Designing a minibinder for a sponge CARD protein

The target is a CARD domain-containing protein from Amphimedon queenslandica.

Target sequence: MNYATLVDAITNNLYRVTNGLYAKGLIPMETVSHIQTANAISDIVKSGQLMSVLQKQLEASSTPEQYLTEVCHILINQQHRTLTDIATSILHQLGKSKLVNVGSHTALPSPLHDESKAPVTNRR

Starting binder sequence: SLEERFEEIVEEFKEVLEEVEEKIDEGKISSSDLAVALFGKTFLEFIEGSEDFTEEDLEELIEIIEEYIERLEKILDN

The two are predicted to dock like this:
């Protein structure tokens, strides 16, 4: 287990993740300012604070599944394996919740009866 | 000690997360409560992967973890 590598990845990606979340309106400016300026606080504490803010924003959201999906896309967009694995796990669990409600999940279906074809607007 | 309290609260956090994960596997939990649990598990993994906490870190982490445990316990009470 590469604990130093994990902490370094979080440190470098923490600021990018925080900025990305703010640009999408997923966290308040106060959180961004705190994380960027609190240099006496370790990255683990900042990560916990960010998770707590995400939790509180999720509580306030009228569309929590959409909120989570947007957060996960920000994490995946960092193109970091650990962050992608976490985000993928969340999206997978969201899919399990939807599947329980719908009660349908097929492993593979290739839709053979696609009614519309992608139009080619031009030869280009 | 502060270190002993931290170790105790991390163990409690882990135990509560395991109970919530059991509810998730049974399909007894909402999507928002699922998210709380997954963010908590992510945070726990970062904590367990880290070393050399300062005294200030421990105080802050305990506070954050206590808030998380309270949230997770609300999920379990429902």
């Amino acid at each position: 287990m590469n604990y130093a590598t994990l902490v370094d990845a979080i440190t470098n990606n923490l600021y990018r993740v925080t900025n990305g979340l703010y640009a999408k309106g997923l966290i308040p400016m106060e959180t961004v300012s705190h994380i960027q300026t609190a240099n006496a606080i370790s990255d683990i504490v900042k990560s916990g604070q960010l998770m707590s803010v995400l939790q509180k924003q999720l509580e306030a959201s009228s569309t929590p599944e959409q909120y989570l999906t947007e957060v996960c896309h920000i994490l995946i967009n960092q193109q970091h394996r650990t962050l992608t694995d976490i985000a993928t796990s969340i999206l997978h669990q969201l899919g399990k919740s939807k599947l329980v409600n719908v009660g349908s999940h097929t492993a593979l279906p290739s839709p053979l009866h696609d009614e519309s074809k992608a139009p080619v607007t031009n030869r280009r | 000690s502060l270190e002993e309290r931290f170790e105790e609260i991390v163990e409690e956090f882990k135990e509560v997360l395991e109970e919530v994960e059991e509810k998730i596997d049974e399909g007894k939990i909402s999507s928002s409560d699922l998210a709380v649990a997954l963010f908590g598990k992510t945070f726990l993994e970062f904590i367990e992967g880290s070393e050399d906490f300062t005294e200030e870190d421990l105080e802050e982490l305990i506070e954050i973890i206590e808030e998380y445990i309270e949230r997770l316990e609300k999920i379990l009470d429902n």

Every structure here, and the effect of every mutation, is a computed prediction rather than a measurement.

Step 1. Briefly: A to P at binder position 35, and predicted binding?

Prediction: It impairs it. Proline can strain a helix, here the second, but neither version docks reliably, so contacts offer no explanation. The starting sequence remains the template, the best design so far.

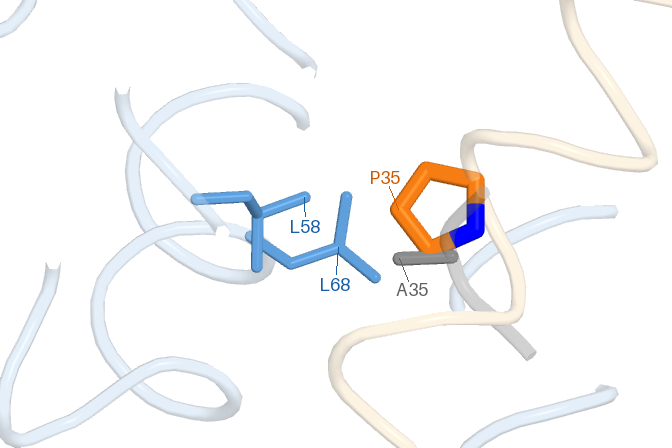
A to P at 35 near target L58 and L68, with the old side chain gray, the new orange and target residues blue. Throughout, dashed lines are the polar contacts of just the one model drawn; the description keeps to bonds found in a majority of the models.

Step 2. What is the effect of F to H at position 39 and F to N at 46?

Prediction: Negative. Two greasy rings on helix 2 become polar, perhaps removing surface that could be buried, though the placement remains uncertain.

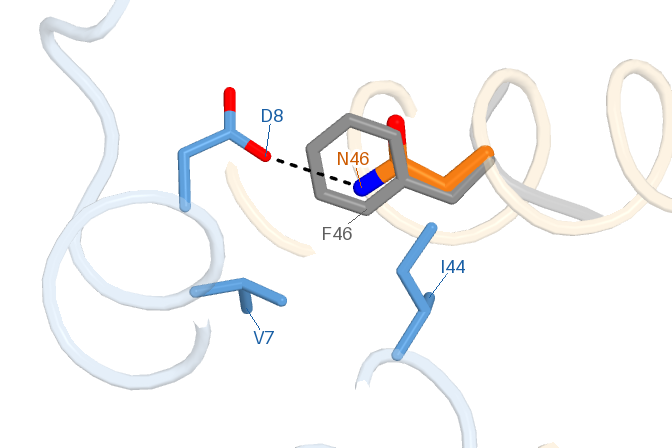
F to N at 46 near target V7, D8 and I44, with the old binder laid onto the new pose.

Step 3. Do E to Q at position 60 and I to N at 64 reduce the modelled affinity?

Prediction: Yes, they reduce it. Helix 3 loses a charge and a hydrophobic side chain, but there are no trustworthy contacts to compare.

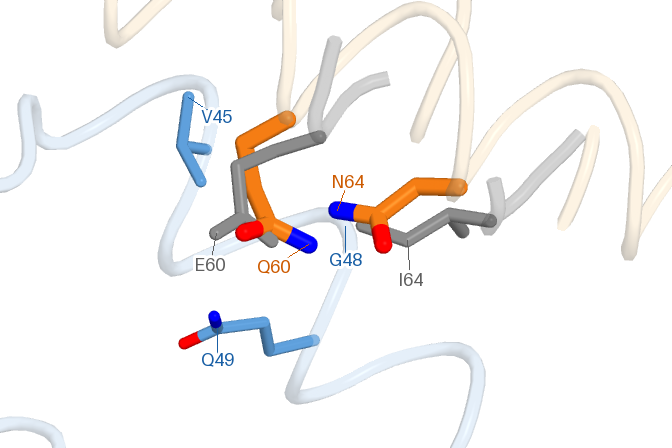
E to Q at 60 and I to N at 64, near target V45, G48 and Q49.

Step 4. How does expected binding fare with D to L at position 25 and R to D at 71?

Prediction: It suffers. Helix 1 loses an acid and helix 3 has a charge reversed. The docking is still too uncertain to say why this hurts.

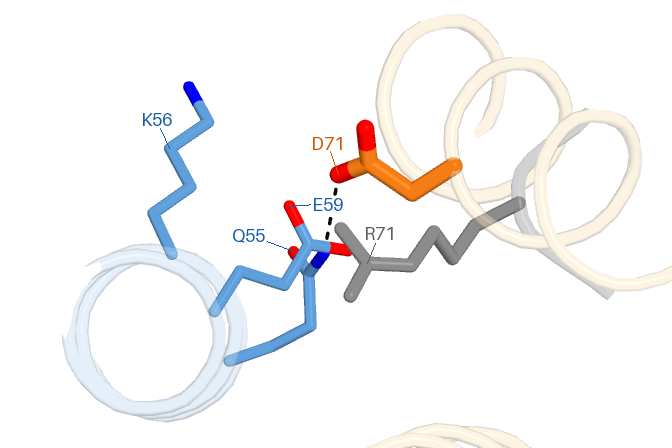
R to D at 71 near target Q55, K56 and E59.

Step 5. What is the effect of E to A at position 51?

Prediction: Neutral. Trimming this loop acid leaves the binder without a settled position, and the template stands.

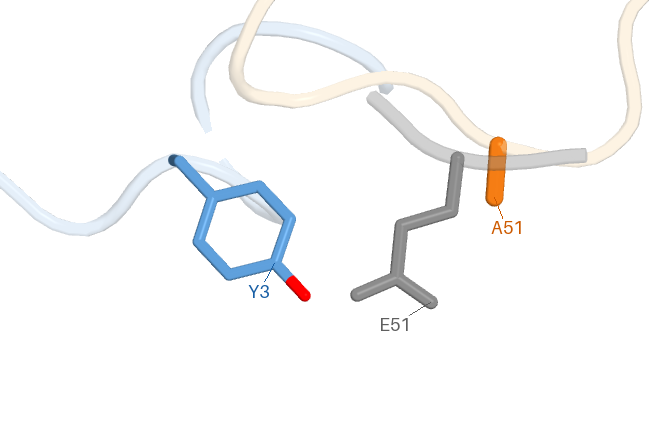
E to A at 51 near target Y3.

Step 6. Does S to K at position 32 lower the predicted affinity?

Prediction: No, it raises it. A credible docking now appears. From the loop before helix 2, the lysine hydrogen-bonds to the backbone of target E59 and rests against target E59 and P64. Its reach, far longer than serine's, may help locate the binder. K32 joins the template.

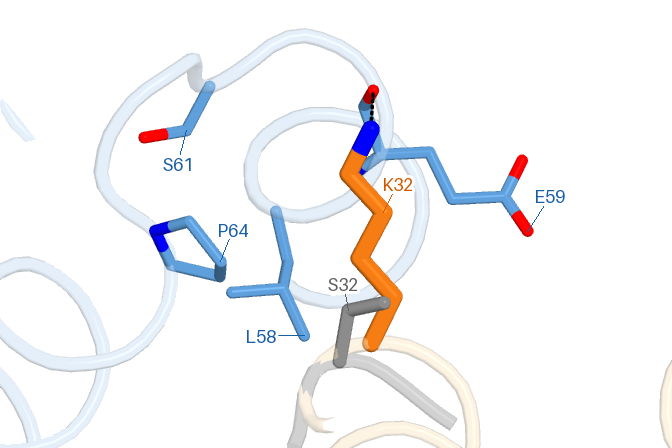
S to K at 32 with target L58, E59, S61 and P64.

Step 7. Briefly: F to L at position 39, and modelled binding?

Prediction: It improves it greatly. The phenylalanine on helix 2 lay against target M51, L54, L68 and V71, whereas leucine meets target L54 and Q55. Further along, binder E45 gains target Y3, and binder F46 gains target I10 and T11. The smaller hydrophobic side chain probably lets the whole helix seat better. L39 is carried forward.

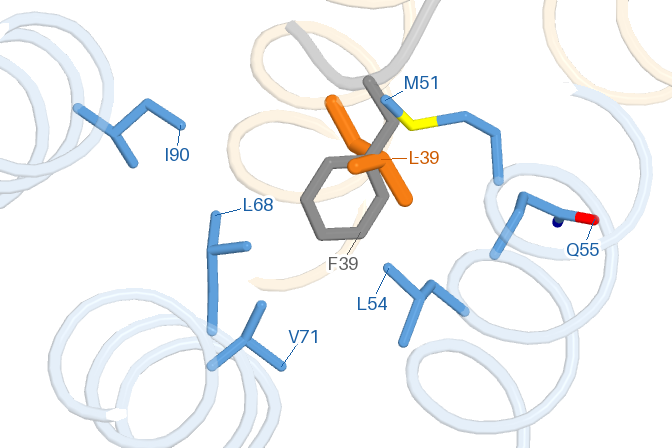
F to L at 39 among target M51, L54, Q55, L68, V71 and I90.

Step 8. What is the effect of L to M at position 34 together with F to H at 43?

Prediction: Strongly negative. In the template's helix 2, L34 leans on target L94 and F43 covers target G48 and M51. After the mutations, the binder no longer docks reliably. A polar histidine may suit that nonpolar surface poorly, but the methionine could share the blame.

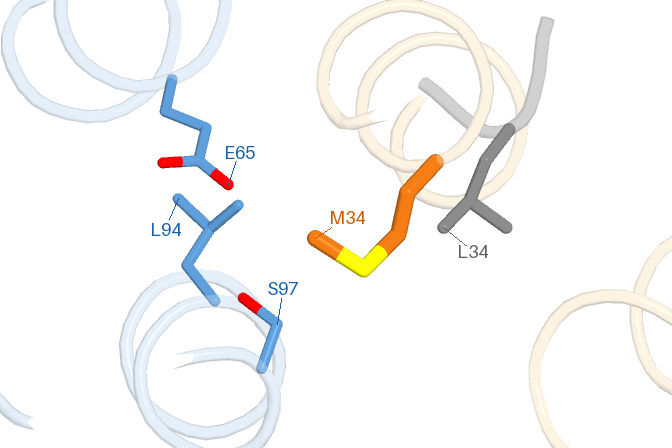
L to M at 34 near target E65, L94 and S97.

Step 9. Do S to N at position 31 and D to Q at 57 weaken the computed affinity?

Prediction: Yes, sharply. Loop residue 31 touches target E65 either way. On helix 3, D57 hydrogen-bonds to target S42 and packs against target V45, while the longer, uncharged glutamine only grazes them. Binder E45 and F46 also lose contacts. The missing hydrogen bond is a plausible cause, though neither mutation is tested alone.

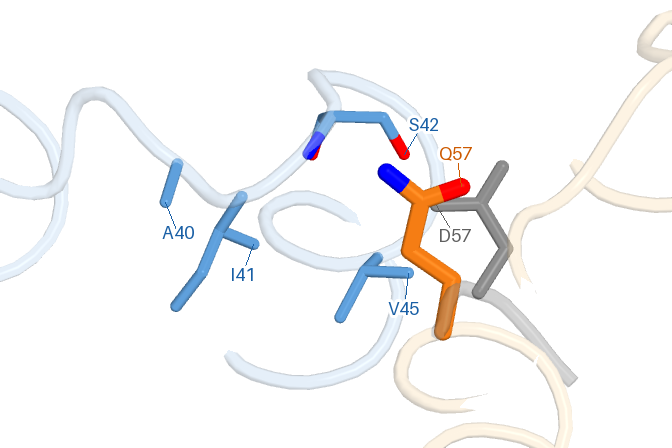
D to Q at 57 with target A40, I41, S42 and V45.

Step 10. What do E to K at position 60 and I to V at 64 do to predicted binding?

Prediction: They impair it severely. Residue 60 stays against target V45 despite its reversed charge. Valine, one carbon smaller than isoleucine, keeps target G48 but loses Q49. Binder T42 gains target M51, while binder F46 and S50 lose target T11 and I44, respectively. Either change to helix 3 might disturb the fit.

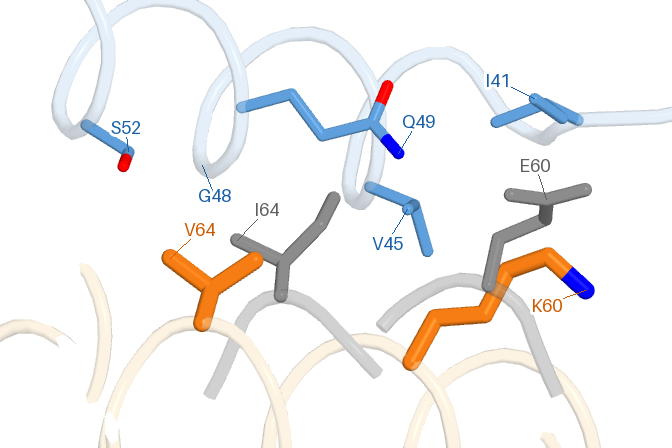
E to K at 60 and I to V at 64, with target I41, V45, G48, Q49 and S52.

Step 11. What is the effect of Y to F at position 68?

Prediction: Negative. Without its hydroxyl, this helix 3 ring keeps target Q55 and adds M51. However, binder E45 and E48 leave target Y3, and binder F46 leaves target T11. Those distant losses may outweigh the local gain.

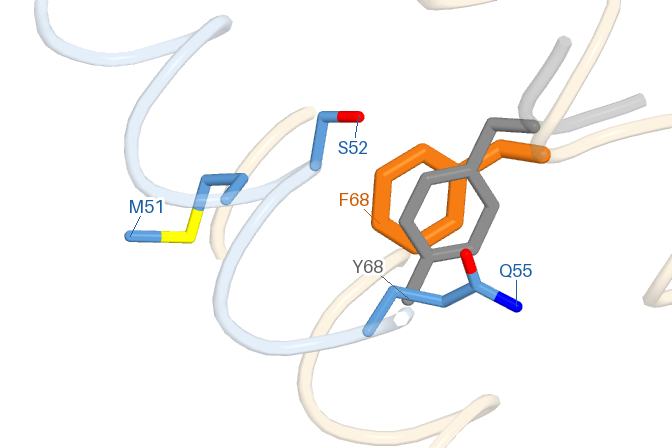
Y to F at 68 with target M51, S52 and Q55.

Step 12. Does E to W at position 45 reduce the expected affinity?

Prediction: Yes, by a large margin. The glutamate on helix 2 lies against target Y3, whereas tryptophan meets target L6 and I86. Binder E48 also loses target Y3, and binder F46 loses target T11. The bulky ring finds hydrophobic partners, but seemingly displaces its neighbors.

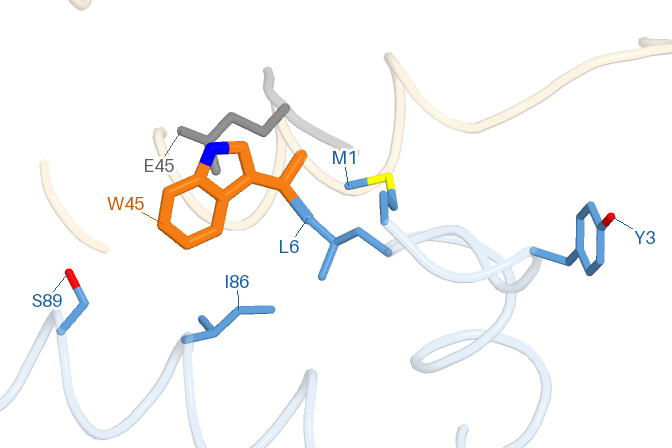
E to W at 45 with target M1, Y3, L6, I86 and S89.

Step 13. Briefly: R to T at position 71, and modelled binding?

Prediction: No real effect. Arginine on helix 3 forms a salt bridge with target E59. Threonine gives that up but still touches E59 and hydrogen-bonds to target Q55, while binder V36 and L39 gain target L58. The trade appears even, and the template keeps R71.

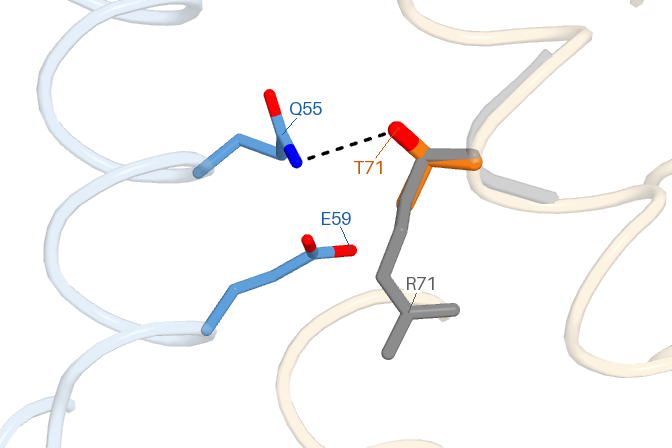
R to T at 71 with target Q55 and E59.

Step 14. What is the effect of combining A to P at position 35 with R to T at 71?

Prediction: Strongly positive. Proline keeps alanine's contacts with target L58, P64 and L68 and adds E65. T71 replaces the salt bridge with hydrogen bonds to target Q55 and E59. Binder V36 and L39 again reach target L58, and binder F46 adds target L6, although binder K32 lets go of target E59.

Since threonine alone changes little, the proline appears to make the difference, at least alongside T71. Near the start of a helix, its ring can add packing with little strain. The same mutation hurts in step 1, so its value evidently depends on the surrounding sequence. Both mutations enter the template.

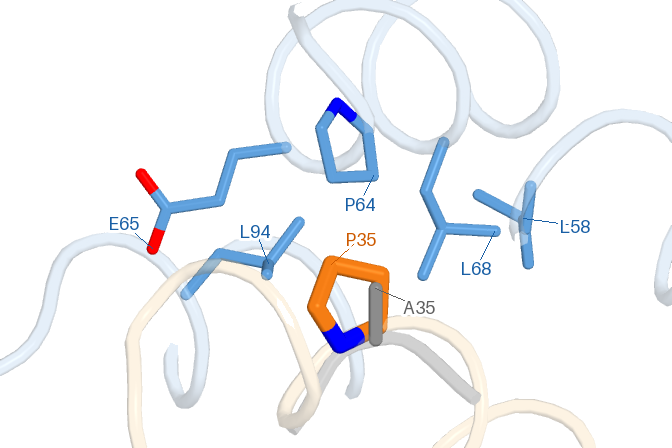
A to P at 35 among target L58, P64, E65, L68 and L94.

Step 15. Do E to D at position 55 and Y to F at 68 lower the predicted affinity?

Prediction: No, they leave it about as is. Neither acid at 55, on helix 3, holds a steady target contact. F68 again adds target M51 to Q55, but this time the contacts with target Y3 and T11 survive, which may explain the contrast with step 11. The template is unchanged.

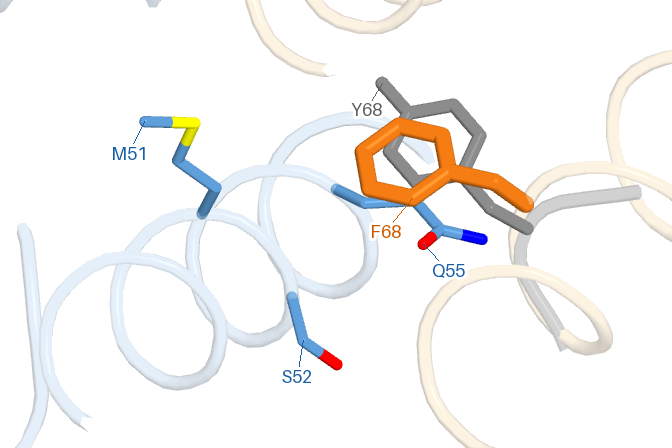
Y to F at 68 beside target M51, S52 and Q55.

Step 16. How does computed binding respond to E to G at position 67?

Prediction: It hardly changes. The glutamate on helix 3 forms a salt bridge with target K56, while glycine merely brushes target Q55. The bridge seems dispensable, as solvent-exposed ones often are, but the template keeps E67.

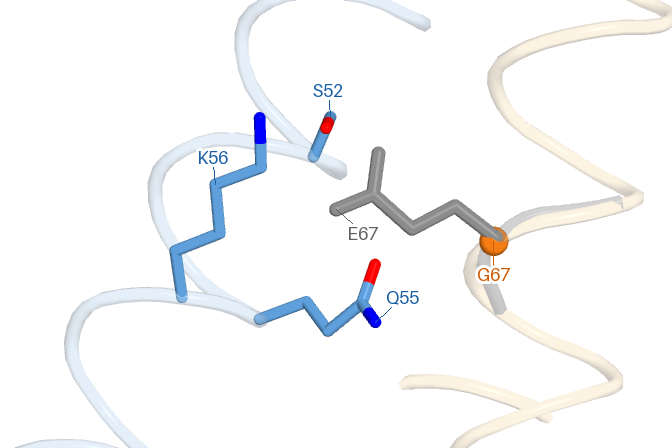
E to G at 67 with target S52, Q55 and K56.

Step 17. What is the effect of E to L at position 67 with Y to S at 68?

Prediction: Neutral. Leucine drops the salt bridge and only skims target S52, Q55 and K56. Serine replaces the ring's packing on target Q55 with a hydrogen bond. Binder T71 and E60 lose hydrogen bonds to target Q55 and Q49, respectively, while binder K74 gains a salt bridge to target E59. These polar exchanges appear to balance, and neither mutation is kept.

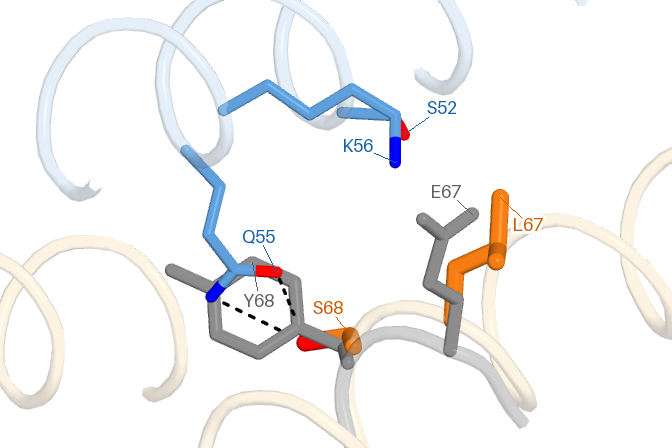
E to L at 67 and Y to S at 68, with target S52, Q55 and K56.

Step 18. Does L to M at position 39 reduce the modelled affinity?

Prediction: Yes, greatly. Methionine keeps leucine's contacts with target M51, L54 and L58 and adds Q55. New contacts form elsewhere too, but binder S50 loses target I44 and binder I64 loses target S52. The contacts alone do not explain so large a drop. Together with step 7, it suggests that compact, branched leucine fits better than a longer chain or a ring.

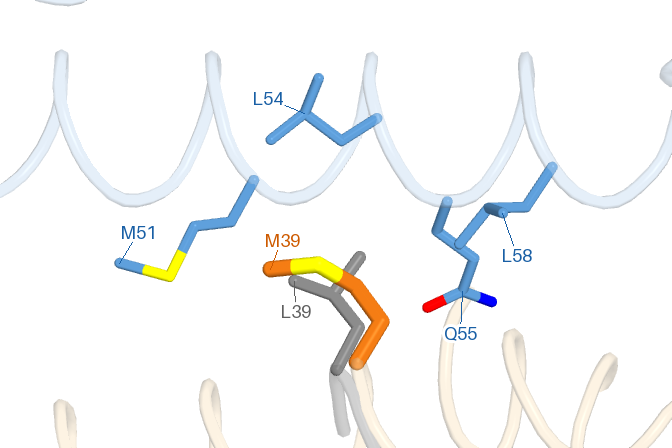
L to M at 39 with target M51, L54, Q55 and L58.

The best design is the template from step 14, carrying K32, P35, L39 and T71. It docks with confidence and is predicted to bind far better than the starting sequence.

Final binder sequence: SLEERFEEIVEEFKEVLEEVEEKIDEGKISSKDLPVALLGKTFLEFIEGSEDFTEEDLEELIEIIEEYIETLEKILDN

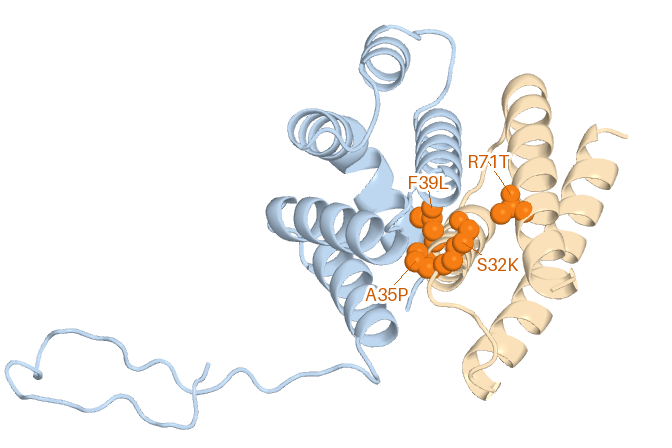
The final complex, with the target pale blue, the binder pale orange and side chains that differ from the start as orange spheres.

What does this target want? The predictions favor a closely fitted hydrophobic face on binder helix 2: proline at 35 against target L58, P64 and L68, leucine at 39 against target M51, L54 and L58, and phenylalanines at 43 and 46, the latter spanning target L6, V7, I10, T11, I44 and S47. Binder L34 and L38 cover target L94, and binder E45 lies against target Y3. Lysine at 32 helps the first docking emerge, though its contacts later fade.

On helix 3, the predictions favor keeping D57 for its hydrogen bond to target S42, and E60 and I64 along target V45 to S52, although these are only ever changed in pairs. Threonine at 71 suits target Q55 and E59 in company with P35. Position 67 is tolerant, and 68 can be, depending on context.

The predictions argue against phenylalanine or methionine at 39, tryptophan at 45 and, more tentatively, polar replacements on the hydrophobic face. Extra local contacts are no guarantee of better predicted binding, especially when the binder loses touch with target Y3, T11 or I44.